# Substitutions in a minibinder against Plusiinae glutathione S-transferase

The target was glutathione S-transferase from Plusiinae.

Target sequence: MTIDLYRSATSAPCATVQLVAAALDLELNLIDLNVTGGDHLKPEFLKINPQHTVPTIVDDGFSVWESRTIARYLANKYGKDSTLYPADVTLRALVDQRLDFDLGTLYTRFAQYIFPQLMGGKADEALGKKLEEAFGVLDAFLEGNTYAVGDHLTIADLSLVSTLSSIEAFGFSYKEYPILTKWYGLVKSSAPQCEELTGKMMSTIREILAARKAKQGS

Starting binder sequence: SIEEIAEEQFENLFLIDMLFGVDLFDDEELIRKLIENYYGPDNEEKVDEVTDEIMYLLKKFKEEAKQ

In silico complex, binder last:
Amino acid sequence: MTIDLYRSATSAPCATVQLVAAALDLELNLIDLNVTGGDHLKPEFLKINPQHTVPTIVDDGFSVWESRTIARYLANKYGKDSTLYPADVTLRALVDQRLDFDLGTLYTRFAQYIFPQLMGGKADEALGKKLEEAFGVLDAFLEGNTYAVGDHLTIADLSLVSTLSSIEAFGFSYKEYPILTKWYGLVKSSAPQCEELTGKMMSTIREILAARKAKQGS
Amino acid sequence: SIEEIAEEQFENLFLIDMLFGVDLFDDEELIRKLIENYYGPDNEEKVDEVTDEIMYLLKKFKEEAKQ
Repeated sequence: MTIDLYRSATSAPCATVQLVAAALDLELNLIDLNVTGGDHLKPEFLKINPQHTVPTIVDDGFSVWESRTIARYLANKYGKDSTLYPADVTLRALVDQRLDFDLGTLYTRFAQYIFPQLMGGKADEALGKKLEEAFGVLDAFLEGNTYAVGDHLTIADLSLVSTLSSIEAFGFSYKEYPILTKWYGLVKSSAPQCEELTGKMMSTIREILAARKAKQGS
Repeated sequence: SIEEIAEEQFENLFLIDMLFGVDLFDDEELIRKLIENYYGPDNEEKVDEVTDEIMYLLKKFKEEAKQ
């Protein structure tokens, strides 16, 4: 029995869900929503998710959205013997903290920096510096750890690597953050299907950005 | 023209939704702030006109998507 995932190919939150499923050896039925055609606003999707966002899953009639909630749900339901979302209170708190950092600091600062530029506005250096500060915080909490939390891959790694892959596709580099760089390479090489899934997302993002740049240049 | 700018910005909102998996169509306040950033200060009338046209286009798009 497969789980339906409504997604966009370029969405880092959607890639997170795909990585979690791959780590759990779960099959996903990928349902690509044509956002420009309004698929996410059609009645049949609104019945599933009234917020009309991706990622959204349907697992045997149970629907839920928000990528980091989906990650927790899948790990809890399908990964009871897995270290992806540890039951130990202290370890789980750190995983949750990294997930909240990913959403509330890393992804949010990236969006705040990029969205105005995608609308044709100028780059804001102060917002760019706040994003770089988030890289520094990530680099700092990785010190002394093999993965985002301790010595085992967790859903925190999968969420962070998806966000960082999207950021890299927009032209950012992590070379000035040596612990982050080492961790990023480790997760890409060790998490199931990570290089393939994030690479495909990044390639698609880069193609879209290149096409947009060519139109603006002409 | 106000209509041409609104159509371009409407298309840019779809680009953001596609790239990030977010839905900005229900967040008029965020859309308005993005248009304010586009024009810069002292452009309240243009910001209002463009934002209103974007919201009109969104309403029409939502109605068509439901059919």

All structures and outcomes here are computed predictions, and none has been checked by experiment.

## Round 1: I16R and L34E

I16R with L34E greatly reduced predicted binding. The binder's Ile16, on helix 1, and Leu34, on helix 2, had both packed against the target's Phe115 and Met119, with Ile16 also reaching Leu118 and Leu34 reaching Pro116. The variant could not be placed reliably on the target, probably because charged side chains suit this greasy patch poorly.

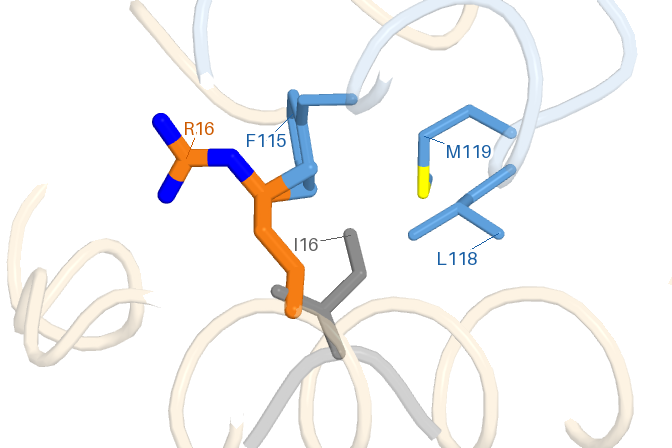
I16R beside Phe115, Leu118 and Met119, with the old side chain gray, the new one orange and target residues blue. Only one of the repeated predictions is pictured each time, with dashes for its possible hydrogen bonds; the description keeps to bonds found in a majority of the models.

## Round 2: N12V and K66F

With N12V and K66F, computed binding went down sharply. Valine kept Asn12's packing on the target's Leu118 and Met119 but could not hydrogen-bond to Arg212. On helix 3, Phe66 settled against the target's Leu41 and Leu46, where lysine had made only glancing contact. The lost bond or valine's poor fit to a helix may have mattered, but neither substitution was tested alone.

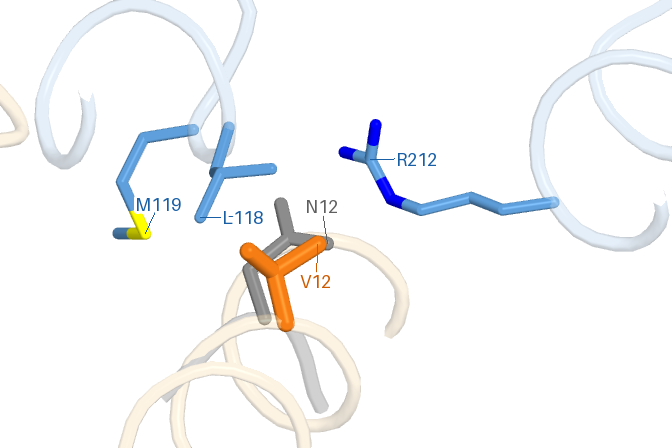
N12V with target residues Leu118, Met119 and Arg212.

## Round 3: M18S and L34M

The design carrying M18S and L34M ranked lower than the parent. Ser18 retained the backbone hydrogen bonds to the target's Ser8 and Thr10 but lost methionine's packing on Ile208. Met34 still lay on the target's Phe115 and Met119 but missed Pro116. Thinner packing at either site could explain the drop.

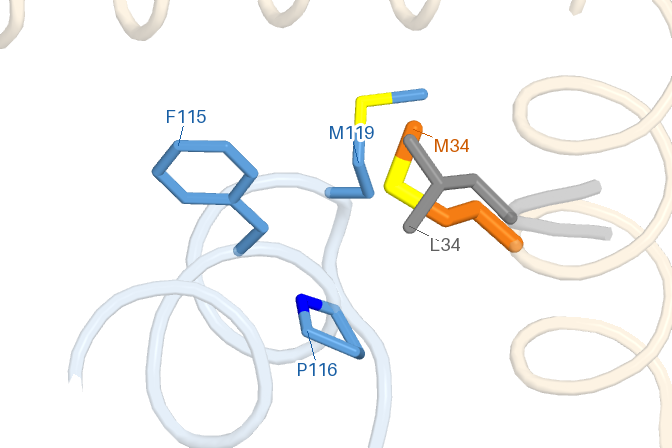
L34M with target residues Phe115, Pro116 and Met119.

## Round 4: F20K and D26E

F20K and D26E together were predicted to be very harmful. Phe20, at the end of helix 1, had nestled among the target's Tyr107, Phe110, Ile114, Phe115 and Phe170, while the loop residue Asp26 hydrogen-bonded to the target's His52. No dependable binding mode emerged for the variant. A charge in that largely aromatic pocket seems a likelier cause than the lengthened acid.

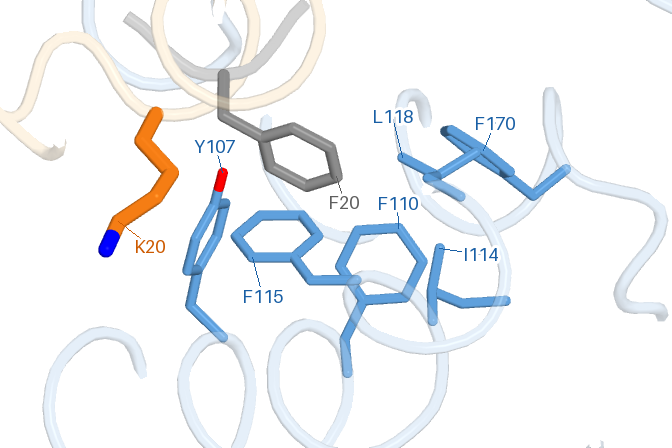
F20K among target residues Tyr107, Phe110, Ile114, Phe115, Leu118 and Phe170.

## Round 5: F14L, D17S and D48N

F14L, D17S and D48N improved predicted binding, and this design became the parent. Leu14 packed on the target's Thr36 as phenylalanine had, Ser17 only brushed the target's Val35 where aspartate had pressed against it, and position 48 stayed clear of the interface. The binder's Met18 gained contact with Thr36, while its Val22 left Phe115. Removing a charge beside nonpolar Val35 may have helped, though the contacts do not settle it.

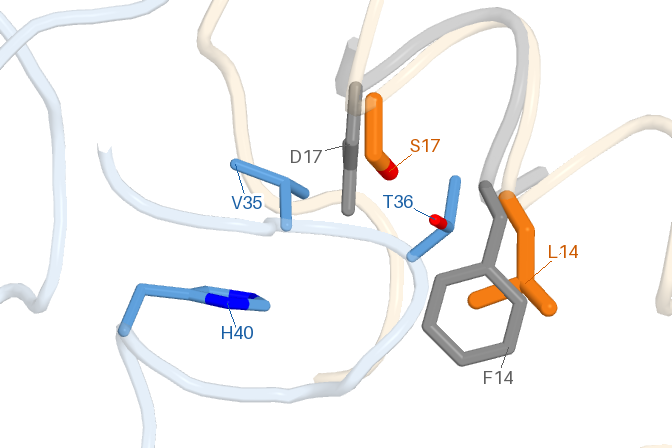
F14L and D17S with target residues Val35, Thr36 and His40.

## Round 6: L15Y and L19V

Computed binding went down with L15Y and L19V. Tyr15 rested on the target's Arg212 much as leucine had. Leu19 had packed on the target's Thr10, Ile205 and Ile208 and made a backbone hydrogen bond to Thr10; the shorter valine gave these up and touched Phe170 instead. That loss plausibly outweighed a new salt bridge from the binder's Glu11 to the target's Lys215.

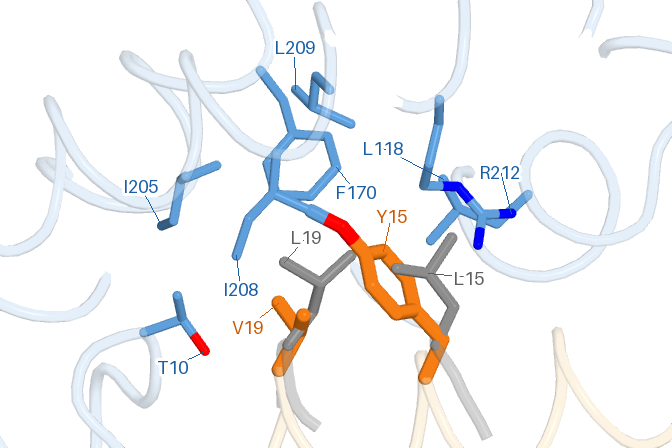
L19V and L15Y near target residues Thr10, Phe170, Ile205, Ile208 and Arg212.

## Round 7: M18Q and K66Q

The variant with M18Q and K66Q ranked higher and replaced the parent. Gln18 kept the backbone bonds to the target's Ser8 and Thr10 and, although it left Ile208, added hydrogen bonds to Ser8 and the backbone of Leu33, Val35 and Thr36. An amide can both donate and accept, which suits exposed main chain. Nearby, the binder's Gly21 formed a backbone bond with the target's Val54, and its Asp23 bonded to His40. Gln66 remained peripheral, so Gln18 is the more likely contributor.

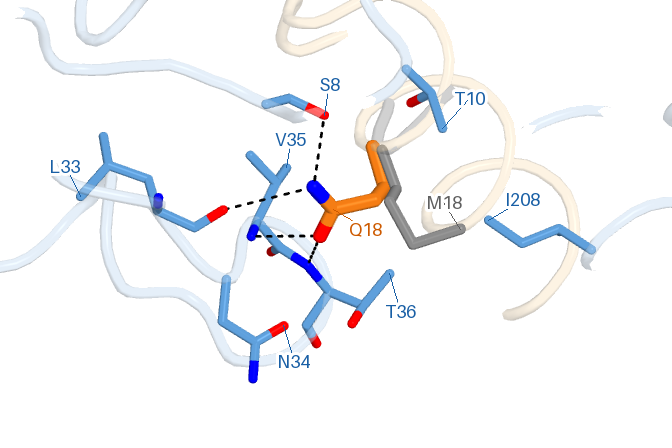
M18Q with target residues Ser8, Thr10, Leu33, Val35, Thr36 and Ile208.

## Round 8: N37A and T51F

N37A with T51F was predicted to be helpful, and both were carried into the new parent. On helix 2, Asn37 had grazed the target's Pro116 and Gly121, and alanine grazed only Pro116. Position 51, on helix 3, made no lasting target contact either way. The binder's Tyr38 regained packing on the target's Gly120, while its Phe20 lost Ile114. These small shifts hardly explain the gain; a steadier binder fold is one possibility.

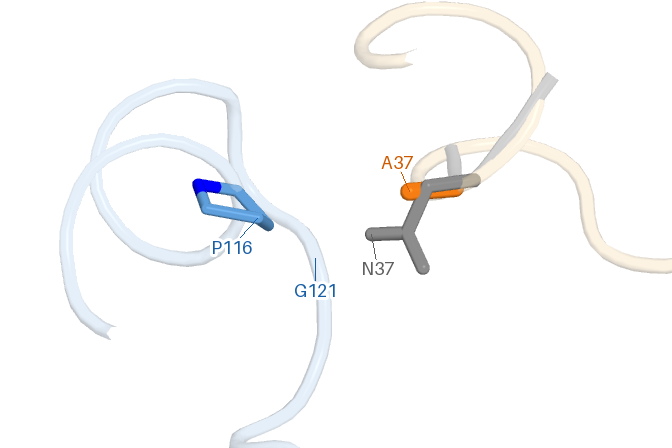
N37A with target residues Pro116 and Gly121.

## Round 9: N12I, I16H and L34I

Predicted binding was much reduced by N12I, I16H and L34I. Ile12 lost the target's Leu118, the more polar His16 exchanged Phe115 for Arg212, and Ile34 kept Met119 but released Phe115 and Pro116. The binder's Gln9 also came away from Met119, and its Phe20 from Tyr107. Despite some new contacts elsewhere, the grip around Phe115 appears to have loosened.

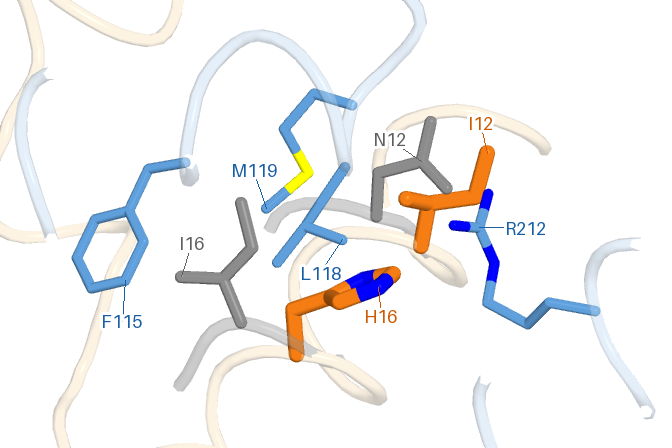
I16H and N12I with target residues Phe115, Leu118, Met119 and Arg212.

## Round 10: L24V, D26A and E53V

L24V, D26A and E53V left predicted binding essentially unchanged, so the parent stayed. In the binder's loop, Val24 barely reached the target's Phe115, on which leucine had packed, and Ala26 gave up the hydrogen bond to His52. Position 53 remained out of contact. The loop contacts seem dispensable, unless new packing by the binder's Phe20 on Ile114 and Ala37 on Pro116 compensated.

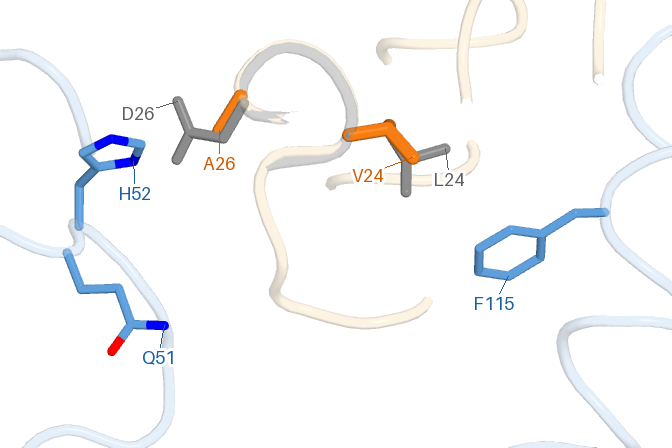
D26A and L24V with target residues Gln51, His52 and Phe115.

## Round 11: E7Q and N12L

E7Q with N12L was predicted to be harmless but brought no gain. Position 7 did not engage the target. In this parent, Asn12 packed on the target's Leu118 and Met119 without bonding to Arg212, and leucine simply traded Leu118 for Arg212. Since valine and isoleucine had appeared here in much poorer designs, branching next to the backbone may be the problem, although their companion substitutions could equally be responsible.

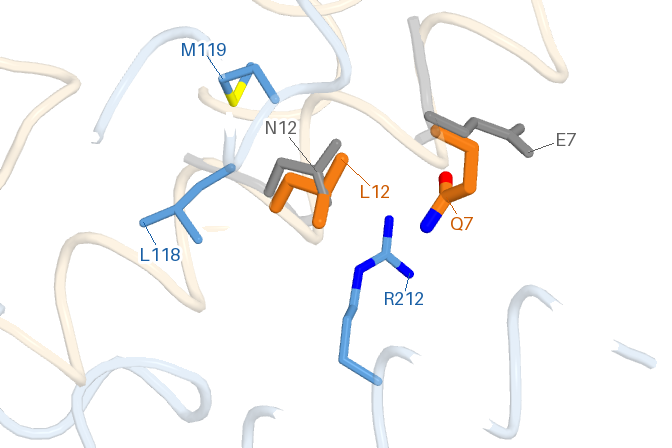
N12L and E7Q with target residues Leu118, Met119 and Arg212.

## Round 12: N12L and L24V

Pairing N12L with L24V gave a design that ranked about level with the parent. Leu12 again lay against the target's Met119 and Arg212, and Val24 again withdrew from Phe115. The binder's Leu30 now packed on Phe115 and its Ala37 on Pro116, perhaps making up the difference.

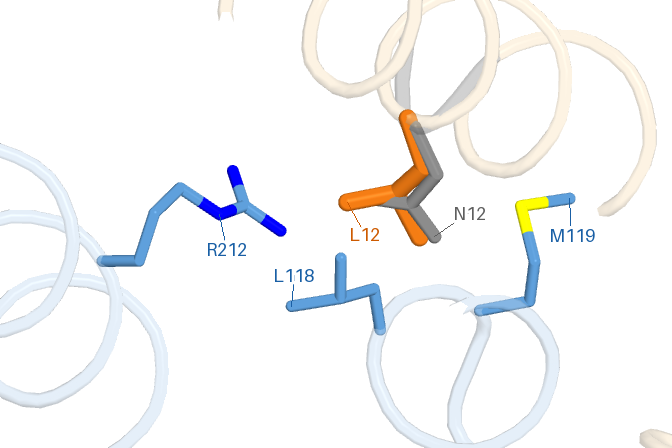
N12L with target residues Leu118, Met119 and Arg212.

## Round 13: I2V and E28P

Computed binding held steady with I2V and E28P. Neither binder position had sustained contact with the target before or after. Proline was probably tolerated because position 28 lies at the start of helix 2, where its missing backbone NH costs little.

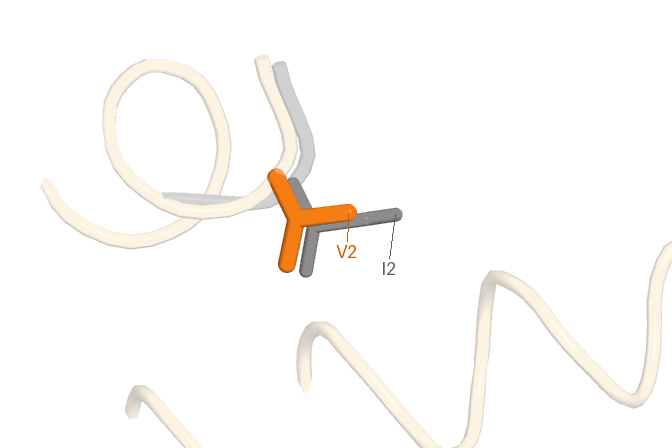
I2V, with no target residue near enough to be drawn.

## Round 14: E7Q, N12L and E63K

With E7Q, N12L and E63K, predicted binding was about the same as the parent's. Leu12 repeated its shift from the target's Leu118 to Arg212. Positions 7 and 63 stayed off the interface, which probably explains why even a charge reversal on helix 3 made little difference.

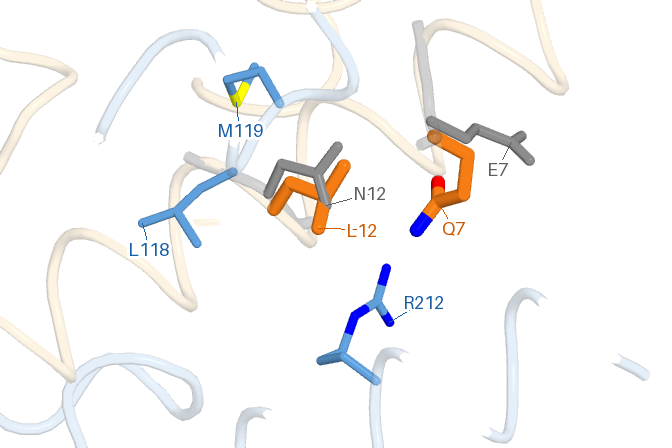
N12L and E7Q near the target's Leu118, Met119 and Arg212.

## Round 15: F20L and L30N

F20L and L30N sent computed binding far down. Leu20 still touched the target's Tyr107 and Phe115 but no longer reached Phe110 or Phe170, and Asn30 lost leucine's light contact with Phe115. Taken with the lysine variant, this suggests that the pocket needs a large aromatic ring, though a polar residue at position 30 may also have unsettled helix 2.

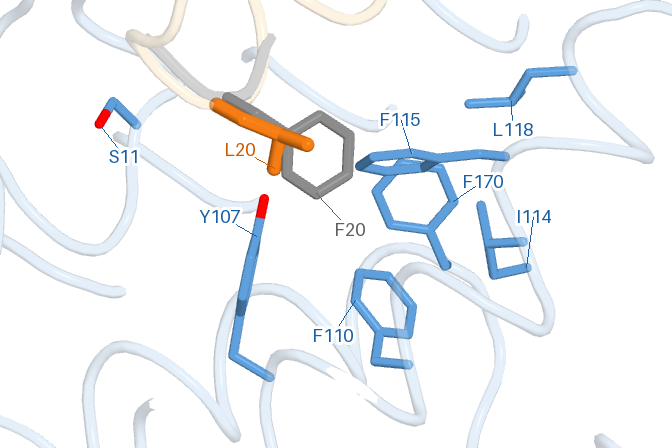
F20L among target residues Tyr107, Phe110, Ile114, Phe115 and Phe170.

## Round 16: N48D and K59E

N48D and K59E left predicted binding roughly unchanged. Both helix 3 positions remained out of contact with the target. Restoring Asp48 at no evident cost hints that positions 14 and 17 mattered more in round 5.

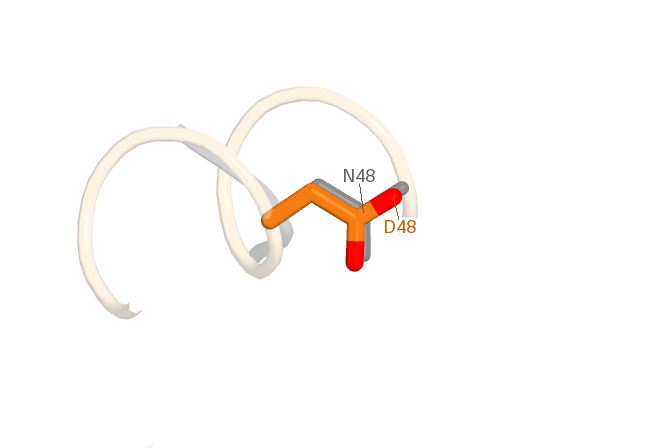
N48D, with no target residue close enough to show.

## The best design and what the target favors

The best design came from round 8 and carried F14L, D17S, M18Q, N37A, D48N, T51F and K66Q. It ranked far higher than the start, with a confidently predicted interface.

Final binder sequence: SIEEIAEEQFENLLLISQLFGVDLFDDEELIRKLIEAYYGPDNEEKVNEVFDEIMYLLKKFKEEAQQ

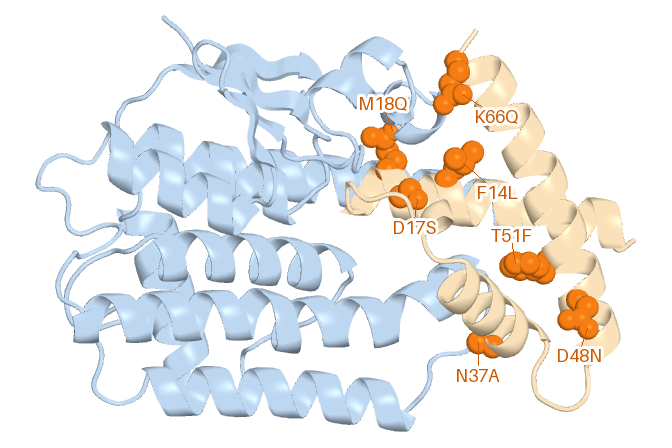
The final complex, with the target pale blue, the binder pale orange and side chains that differ from the start as orange spheres.

The predictions favored a hydrophobic core with well-placed polar contacts beside it. On the binder, that meant phenylalanine at 20 for the pocket of Tyr107, Phe110, Phe115 and Phe170; isoleucine at 16 and leucine at 34 against the target's Phe115 and Met119; and leucine at 19 against its Thr10 and Ile208. Glutamine at 18 suited the target's Ser8 and the backbone from Leu33 to Thr36, and the favored design had leucine at 14 and a small, neutral serine at 17.

Binder position 12 accepted asparagine or leucine, while positions 24 and 26 and several sites off the interface tolerated change. Because substitutions always came in groups, these individual preferences are inferences. The predictions argued against charged or polar residues in the hydrophobic core, shorter side chains at 18, 19 or 20, reshaping Leu34 and, less certainly, valine or isoleucine at 12.